Reading a nanobody interface with a SPOR domain protein

The target is a SPOR domain-containing protein from Kryptosalinivirus: MAEYTREFETRTEYVVEFRIDPEGKWEKWLLGGYGSVDKAIELKNSIEEHHGHDVRVVEERISREVLID

The starting binder is a nanobody: QVKLEESGGGLVQAGGSLRLSCAASERTSNRKLMAWFRQAPGAEREFVAVISLINGNTYYADSVKGRFTISRDNAKVTVYLQMNNLKREDTAVYFCAVSVNTYNFDDPDNVDYWGQGTQVTVSS

Here is the predicted structure of the unmutated complex.
């Protein structure tokens, strides 16, 4: 029988994603995100200004639970 | 343990150029980002530039955009900071930084490993 624990961690990150082609997959620009949506918007604007990619800001809600000790 | 060794600092006239290098002691690791920060006398350490070791993407502080370029070698052991059109306000100790944690990458509190720093002094 699998043992589950009640430990739960959550955080929110604002991740900037880009794609080179309109039909391509979205990828993370710097692999992670910000705790601030304003910082993510600044990065998005910088990418659009210098690279011409499609760019978006994604809110990622991350939770972790210990399933087995 | 990752050890970082900066080089290339020095004294330069305003309008001049310098190229900083940062070599990591290990070629393989869970390193994801390499960055440059700087600290002027009496100031807090501030973000300058970052490059992803995974995809090569970059980001710059507004104060250096268009003047500084961060790059990496093919082996992803060394990162460079090309600094052009240097100004007196660029005078600082420049620190190489490595992060495994990519969260809030421009916050010095999220840096995993620091170099010892190299002095850049820009004279008028």
């Amino acid at each position: 029988m699998a043992e589950y624990t009640r430990e739960f961690e959550t955080r929110t990150e604002y991740v900037v994603e880009f794609r080179i082609d309109p039909e391509g997959k979205w990828e993370k620009w710097l692999l992670g995100g910000y705790g601030s949506v304003d910082k993510a918007i600044e990065l998005k604007n910088s990418i659009e200004e210098h690279h011409g990619h499609d760019v978006r800001v994604v809110e990622e809600r991350i939770s972790r639970e210990v399933l087995i000790d | 343990q990752v050890k970082l060794e900066e080089s290339g600092g020095g004294l330069v006239q305003a309008g001049g150029s310098l190229r900083l290098s940062c070599a990591a002691s290990e070629r393989t690791s869970n390193r994801k980002l390499m960055a440059w920060f700087r600290q002027a006398p009496g100031a807090e350490r501030e973000f300058v530039a970052v490059i992803s070791l995974i995809n090569g993407n970059t980001y710059y502080a507004d104060s250096v955009k268009g003047r500084f370029t961060i790059s990496r070698d093919n082996a992803k052991v060394t990162v460079y900071l090309q600094m052009n059109n240097l100004k007196r306000e660029d005078t600082a100790v420049y620190f190489c930084a490595v992060s495994v944690n990519t969260y809030n990458f421009d916050d010095p509190d999220n840096v995993d490993y620091w170099g010892q720093g190299t002095q850049v002094t820009v004279s008028s």

The site centers on the target's K28 to S36 loop, flanked by helix residues K39, E42, L43 and S46 and strand residues R11, T12, E13 and F18. Numbering runs sequentially along each chain, without an antibody scheme. All structures and outcomes are model predictions, and experiments might disagree.

What does S52A+F105W+D106E do to the starting binder? S52 in CDR2 grazes target L30 and L31. In CDR3, F105 rests on target L30 and Y34, and D106 forms a salt bridge with K39. The variant outperforms the start in silico and becomes the current lead. A52 settles against both leucines, and the broader W105 also covers G32 and G33. The longer E106 keeps the bridge while touching and hydrogen bonding to Y34. A fuller fit probably helps, though the credit cannot be divided.

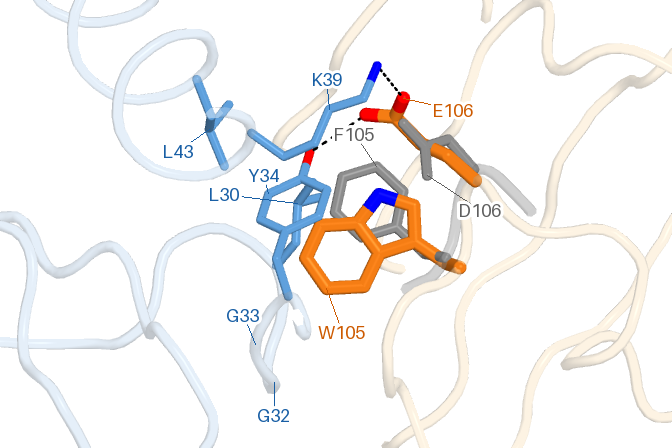
F105W and D106E near target L30, Y34 and K39, with old side chains gray, new ones orange and target residues blue. The close-ups each come from a single predicted structure, whose polar contacts are dashed; the text counts only contacts that most of the models share.

What about T102V+W105F+E106D? It reverses both CDR3 substitutions and replaces T102, which touches target L31 and pairs backbones with G33. In silico, it underperforms the current lead badly. V102 touches L31 and G32 without that pairing, F105 leaves the glycines uncovered, and D106 keeps only the salt bridge. Any of these losses could matter.

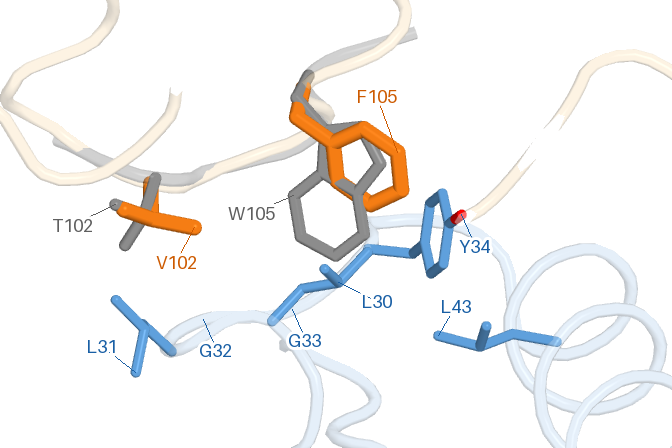
W105F and T102V beside target L30 through Y34.

How does K32Y+Y103S+N104T fare? K32 in CDR1 brushes target L31, Y103 lies against R11, E13 and G35, and N104 hydrogen bonds to the backbone of G33 and G35. The variant underperforms heavily in silico, with no reliable placement on the target. Losing the ring and the asparagine may loosen CDR3.

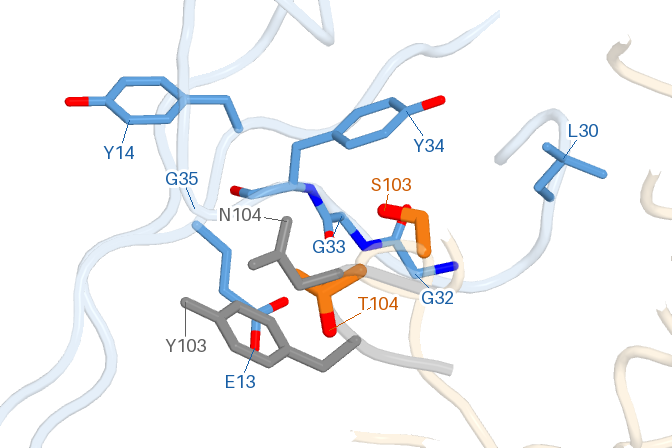
Y103S and N104T overlaid on the earlier pose, near target E13, G33 and G35.

Does T58F matter? The binder's T58 hydrogen bonds through its backbone to target W29. The variant roughly matches the current lead in silico and is not kept. F58 makes the same bond, which presumably explains why such a different side chain is tolerated.

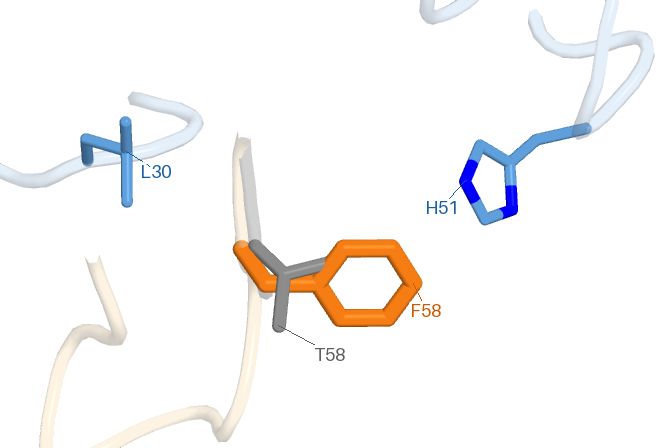
T58F with target L30 and H51.

What follows from N55G+T102V+W105Y? N55 in CDR2 hydrogen bonds to the backbone of target W29, while T102 and W105 cover L30 through Y34. The result is severe underperformance in silico, and the binding pose is uncertain. Both CDRs may lose their hold, but this round cannot say which substitution is responsible.

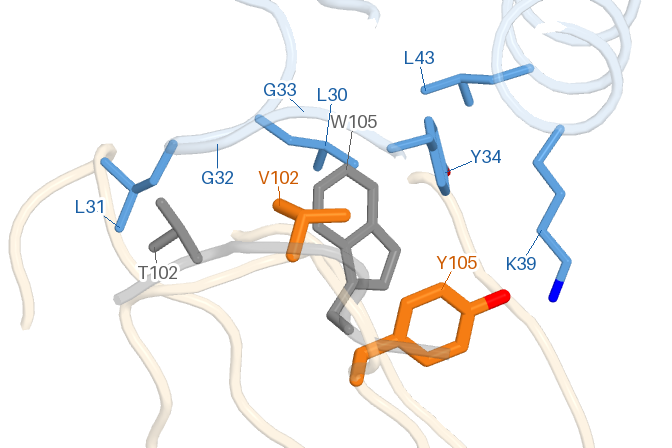
T102V and W105Y near target L30 through Y34.

Is there room for the rings of K32Y+L33F+N57Y? Binder K32 skims target L31, L33 touches L30 and L31, and N57 lies on W29 and bonds to its backbone. This combination underperforms by far in silico and finds no dependable pose. Crowding or the loss of the N57 amide could be the cause.

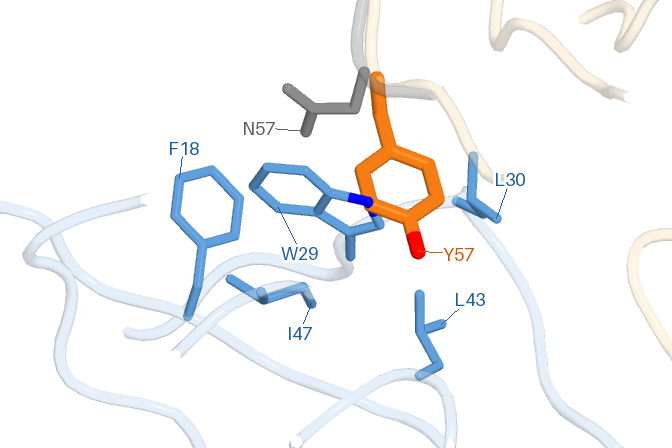
N57Y overlaid on the earlier pose, near target F18, W29 and L30.

What happens with E106Y alone? The glutamate bonds to target Y34 and pairs its charge with K39. In silico, the tyrosine version underperforms sharply. Y106 touches both residues but makes neither polar link, and neighboring contacts shift, with W105 leaving the glycines. A neutral ring apparently cannot replace the negative charge facing K39.

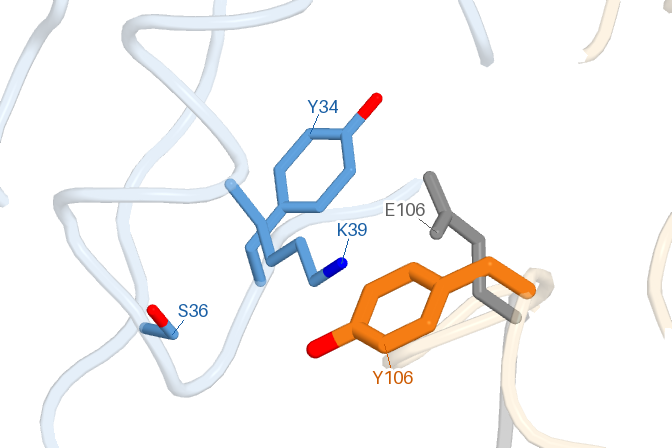
E106Y with target Y34, S36 and K39.

Where does K32T+A52S+Y59L lead? Binder K32 is marginal at target L31, A52 sits on L30 and L31, and Y59 leans on helix residues L43 and S46. The design underperforms by a wide margin in silico. T32 remains marginal, S52 only grazes the loop, L59 misses S46, and T102 loses its pairing with G33. Looser packing is a plausible reason.

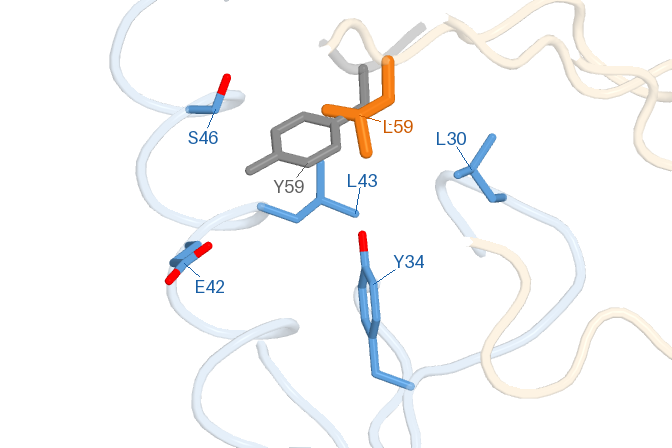
Y59L with target L43 and S46.

What changes with T102R? The threonine touches target L31 and pairs backbones with G33. Arginine outperforms it in silico, making this the current lead. R102 keeps both interactions and adds a hydrogen bond to the L31 backbone. W105 also gains a bond to Y34, although binder L33 slips off L31. Arginine's long, hydrogen-donating side chain likely suits an exposed backbone carbonyl.

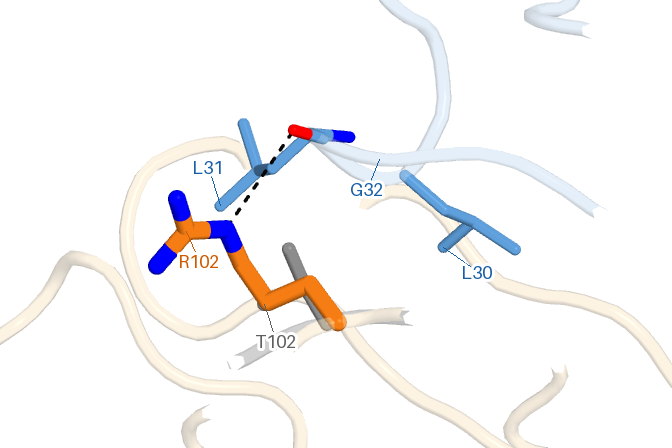
T102R beside target L30, L31 and G32.

What does N55G do by itself? The binder's asparagine bonds to the backbone of target W29. The variant greatly underperforms in silico, and its placement is unreliable. Glycine removes the amide and adds flexibility, either of which could unsettle CDR2.

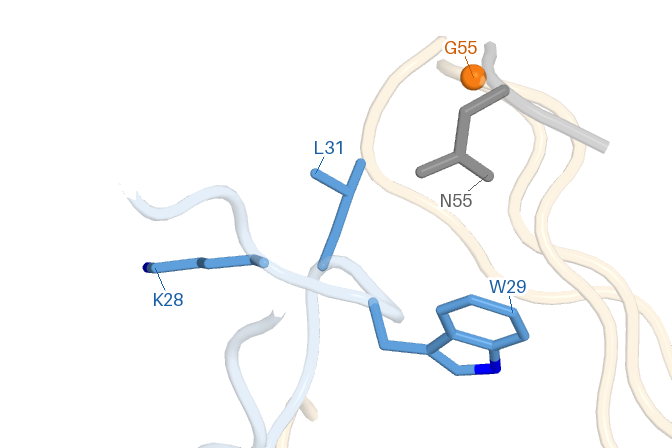
N55G near target K28, W29 and L31.

And W105Y alone? The tryptophan spans target L30, G32, G33 and Y34, hydrogen bonding to the last. Tyrosine underperforms it drastically in silico, leaving no trustworthy pose. Glycines expose a flat stretch of backbone, which the larger indole ring probably covers better.

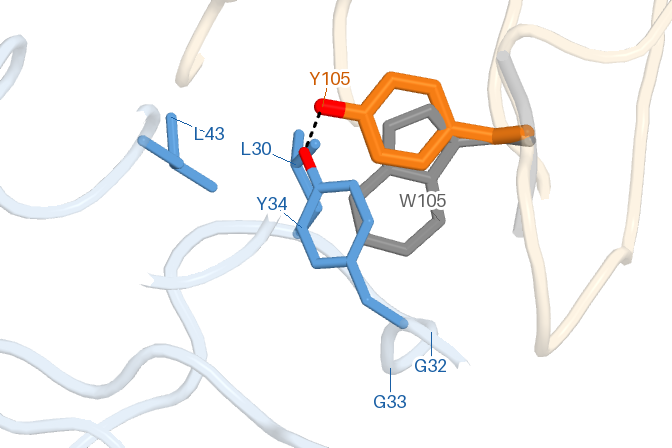
W105Y with target L30, G32, G33 and Y34.

How does R31M compare? This CDR1 arginine makes only glancing contact with target L31. In silico, the substitution underperforms steeply. M31 has no lasting target contact, and the bond from W105 to Y34 disappears. These small changes do not explain so large a drop.

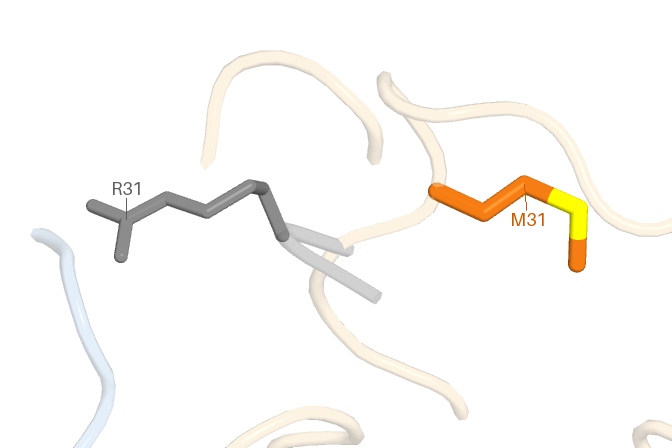
R31M, with the earlier binder overlaid on the new pose and no target residue near enough to draw.

What comes of N57R+N101Y+R102K? Binder N57 holds target W29, N101 has no regular contact, and R102 engages L31 and G33. Together they underperform substantially in silico, with the pose in doubt. Lysine preserves charge but not arginine's bonding geometry, though either bulky newcomer might also interfere.

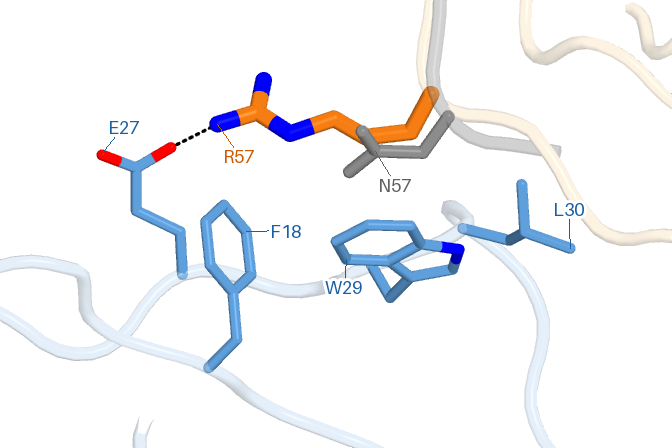
N57R near target F18, E27 and W29.

What about N55K, at the asparagine bonded to the target's W29 backbone? It too underperforms by far in silico, without a convincing pose. Since both glycine and lysine do poorly here, the short amide itself seems important.

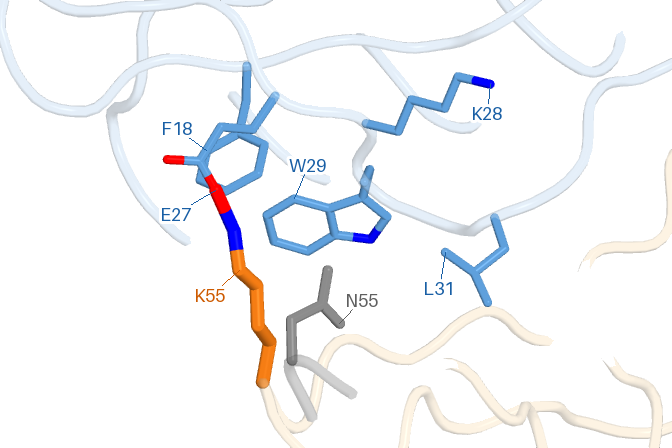
N55K near target E27, K28 and W29.

How does R31G+T58L+Y103I turn out? Binder R31 brushes target L31, T58 bonds to W29, and Y103 meets R11, E13 and G35. Underperformance in silico is large, and no clear pose emerges. Position 58 has tolerated change and R31 has not, so suspicion falls on the lost arginine or tyrosine.

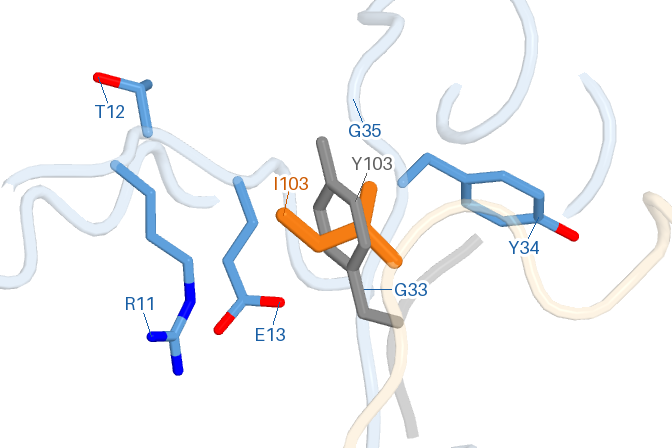
Y103I with target R11, E13 and G35.

What is the effect of N57I+R102G+E106N? The outgoing side chains bond to target W29, L31 and Y34 respectively, and E106 also bridges to K39. The variant underperforms severely in silico and cannot be placed reliably. Stripping polar anchors across the site is the likely reason.

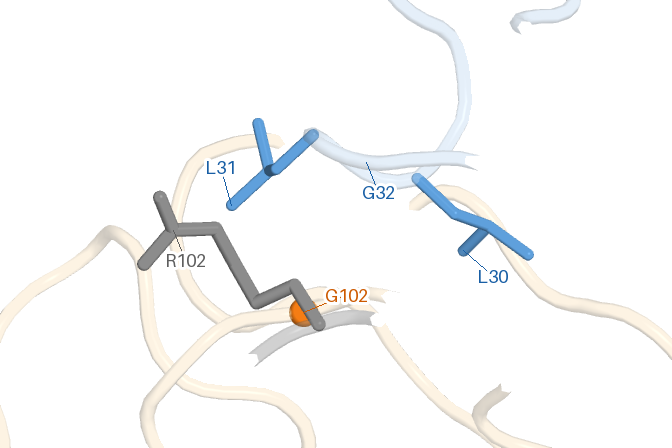
R102G overlaid on the earlier pose, beside target L30, L31 and G32.

What about the hydrophobic set R31I+T58I+R102L? Binder R31 grazes target L31, T58 bonds to W29, and R102 engages L31 and G33. In silico it underperforms heavily, with an unresolved pose. Leucine cannot supply R102's side-chain hydrogen bond, but replacing R31 may be damaging enough.

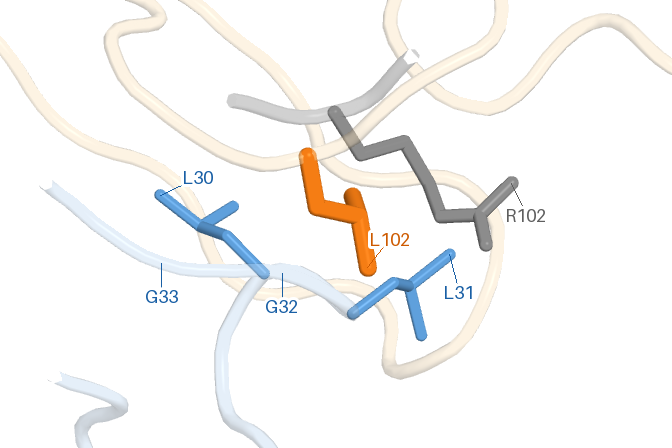
R102L overlaid on the earlier pose, near target L30 through G33.

How does L33I+Y59Q+Y103L do? Binder L33 touches target L30, Y59 meets the helix, and Y103 reaches R11, E13 and G35. The design underperforms greatly in silico and lacks a credible pose. Removing aromatic packing from both flanks may be responsible.

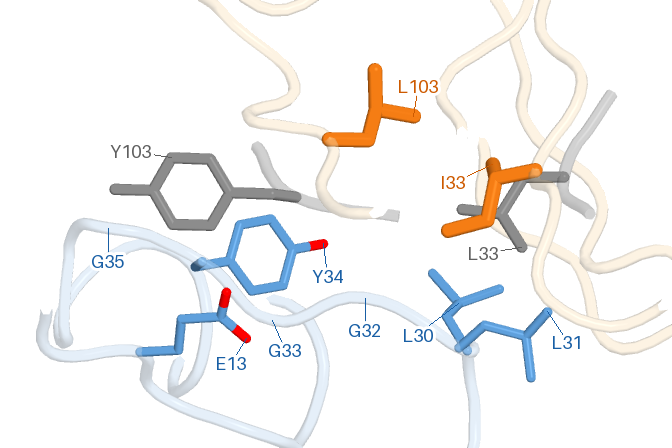
Y103L and L33I near target E13, L30 and G35.

The best design carries S52A+T102R+F105W+D106E and far outperforms the start in silico, with a confidently predicted interface: QVKLEESGGGLVQAGGSLRLSCAASERTSNRKLMAWFRQAPGAEREFVAVIALINGNTYYADSVKGRFTISRDNAKVTVYLQMNNLKREDTAVYFCAVSVNRYNWEDPDNVDYWGQGTQVTVSS

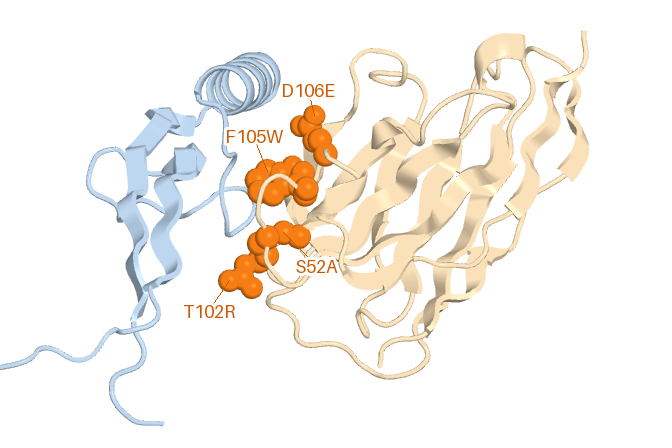
The final complex, with the target pale blue, the binder pale orange and side chains that differ from the start as orange spheres.

So what does this target want? The predictions favor a binder that both covers its loop and hydrogen bonds to the loop's backbone. Binder L33, V50, A52 and I54 provide nonpolar packing around target L30 and L31. Single substitutions support a short amide at binder position 55, arginine at 102, a broad tryptophan at 105 and an acid at 106 facing target K39.

The predictions also favor keeping N57 and N104 for backbone bonds and Y59 and Y103 on the flanks, though these were changed only in combinations. Position 58 works through its backbone and accepts phenylalanine without gain. They argue against shrinking the ring at 105, trading polar anchors for hydrophobic bulk, or assuming that a residue with little contact, such as R31, is free to change.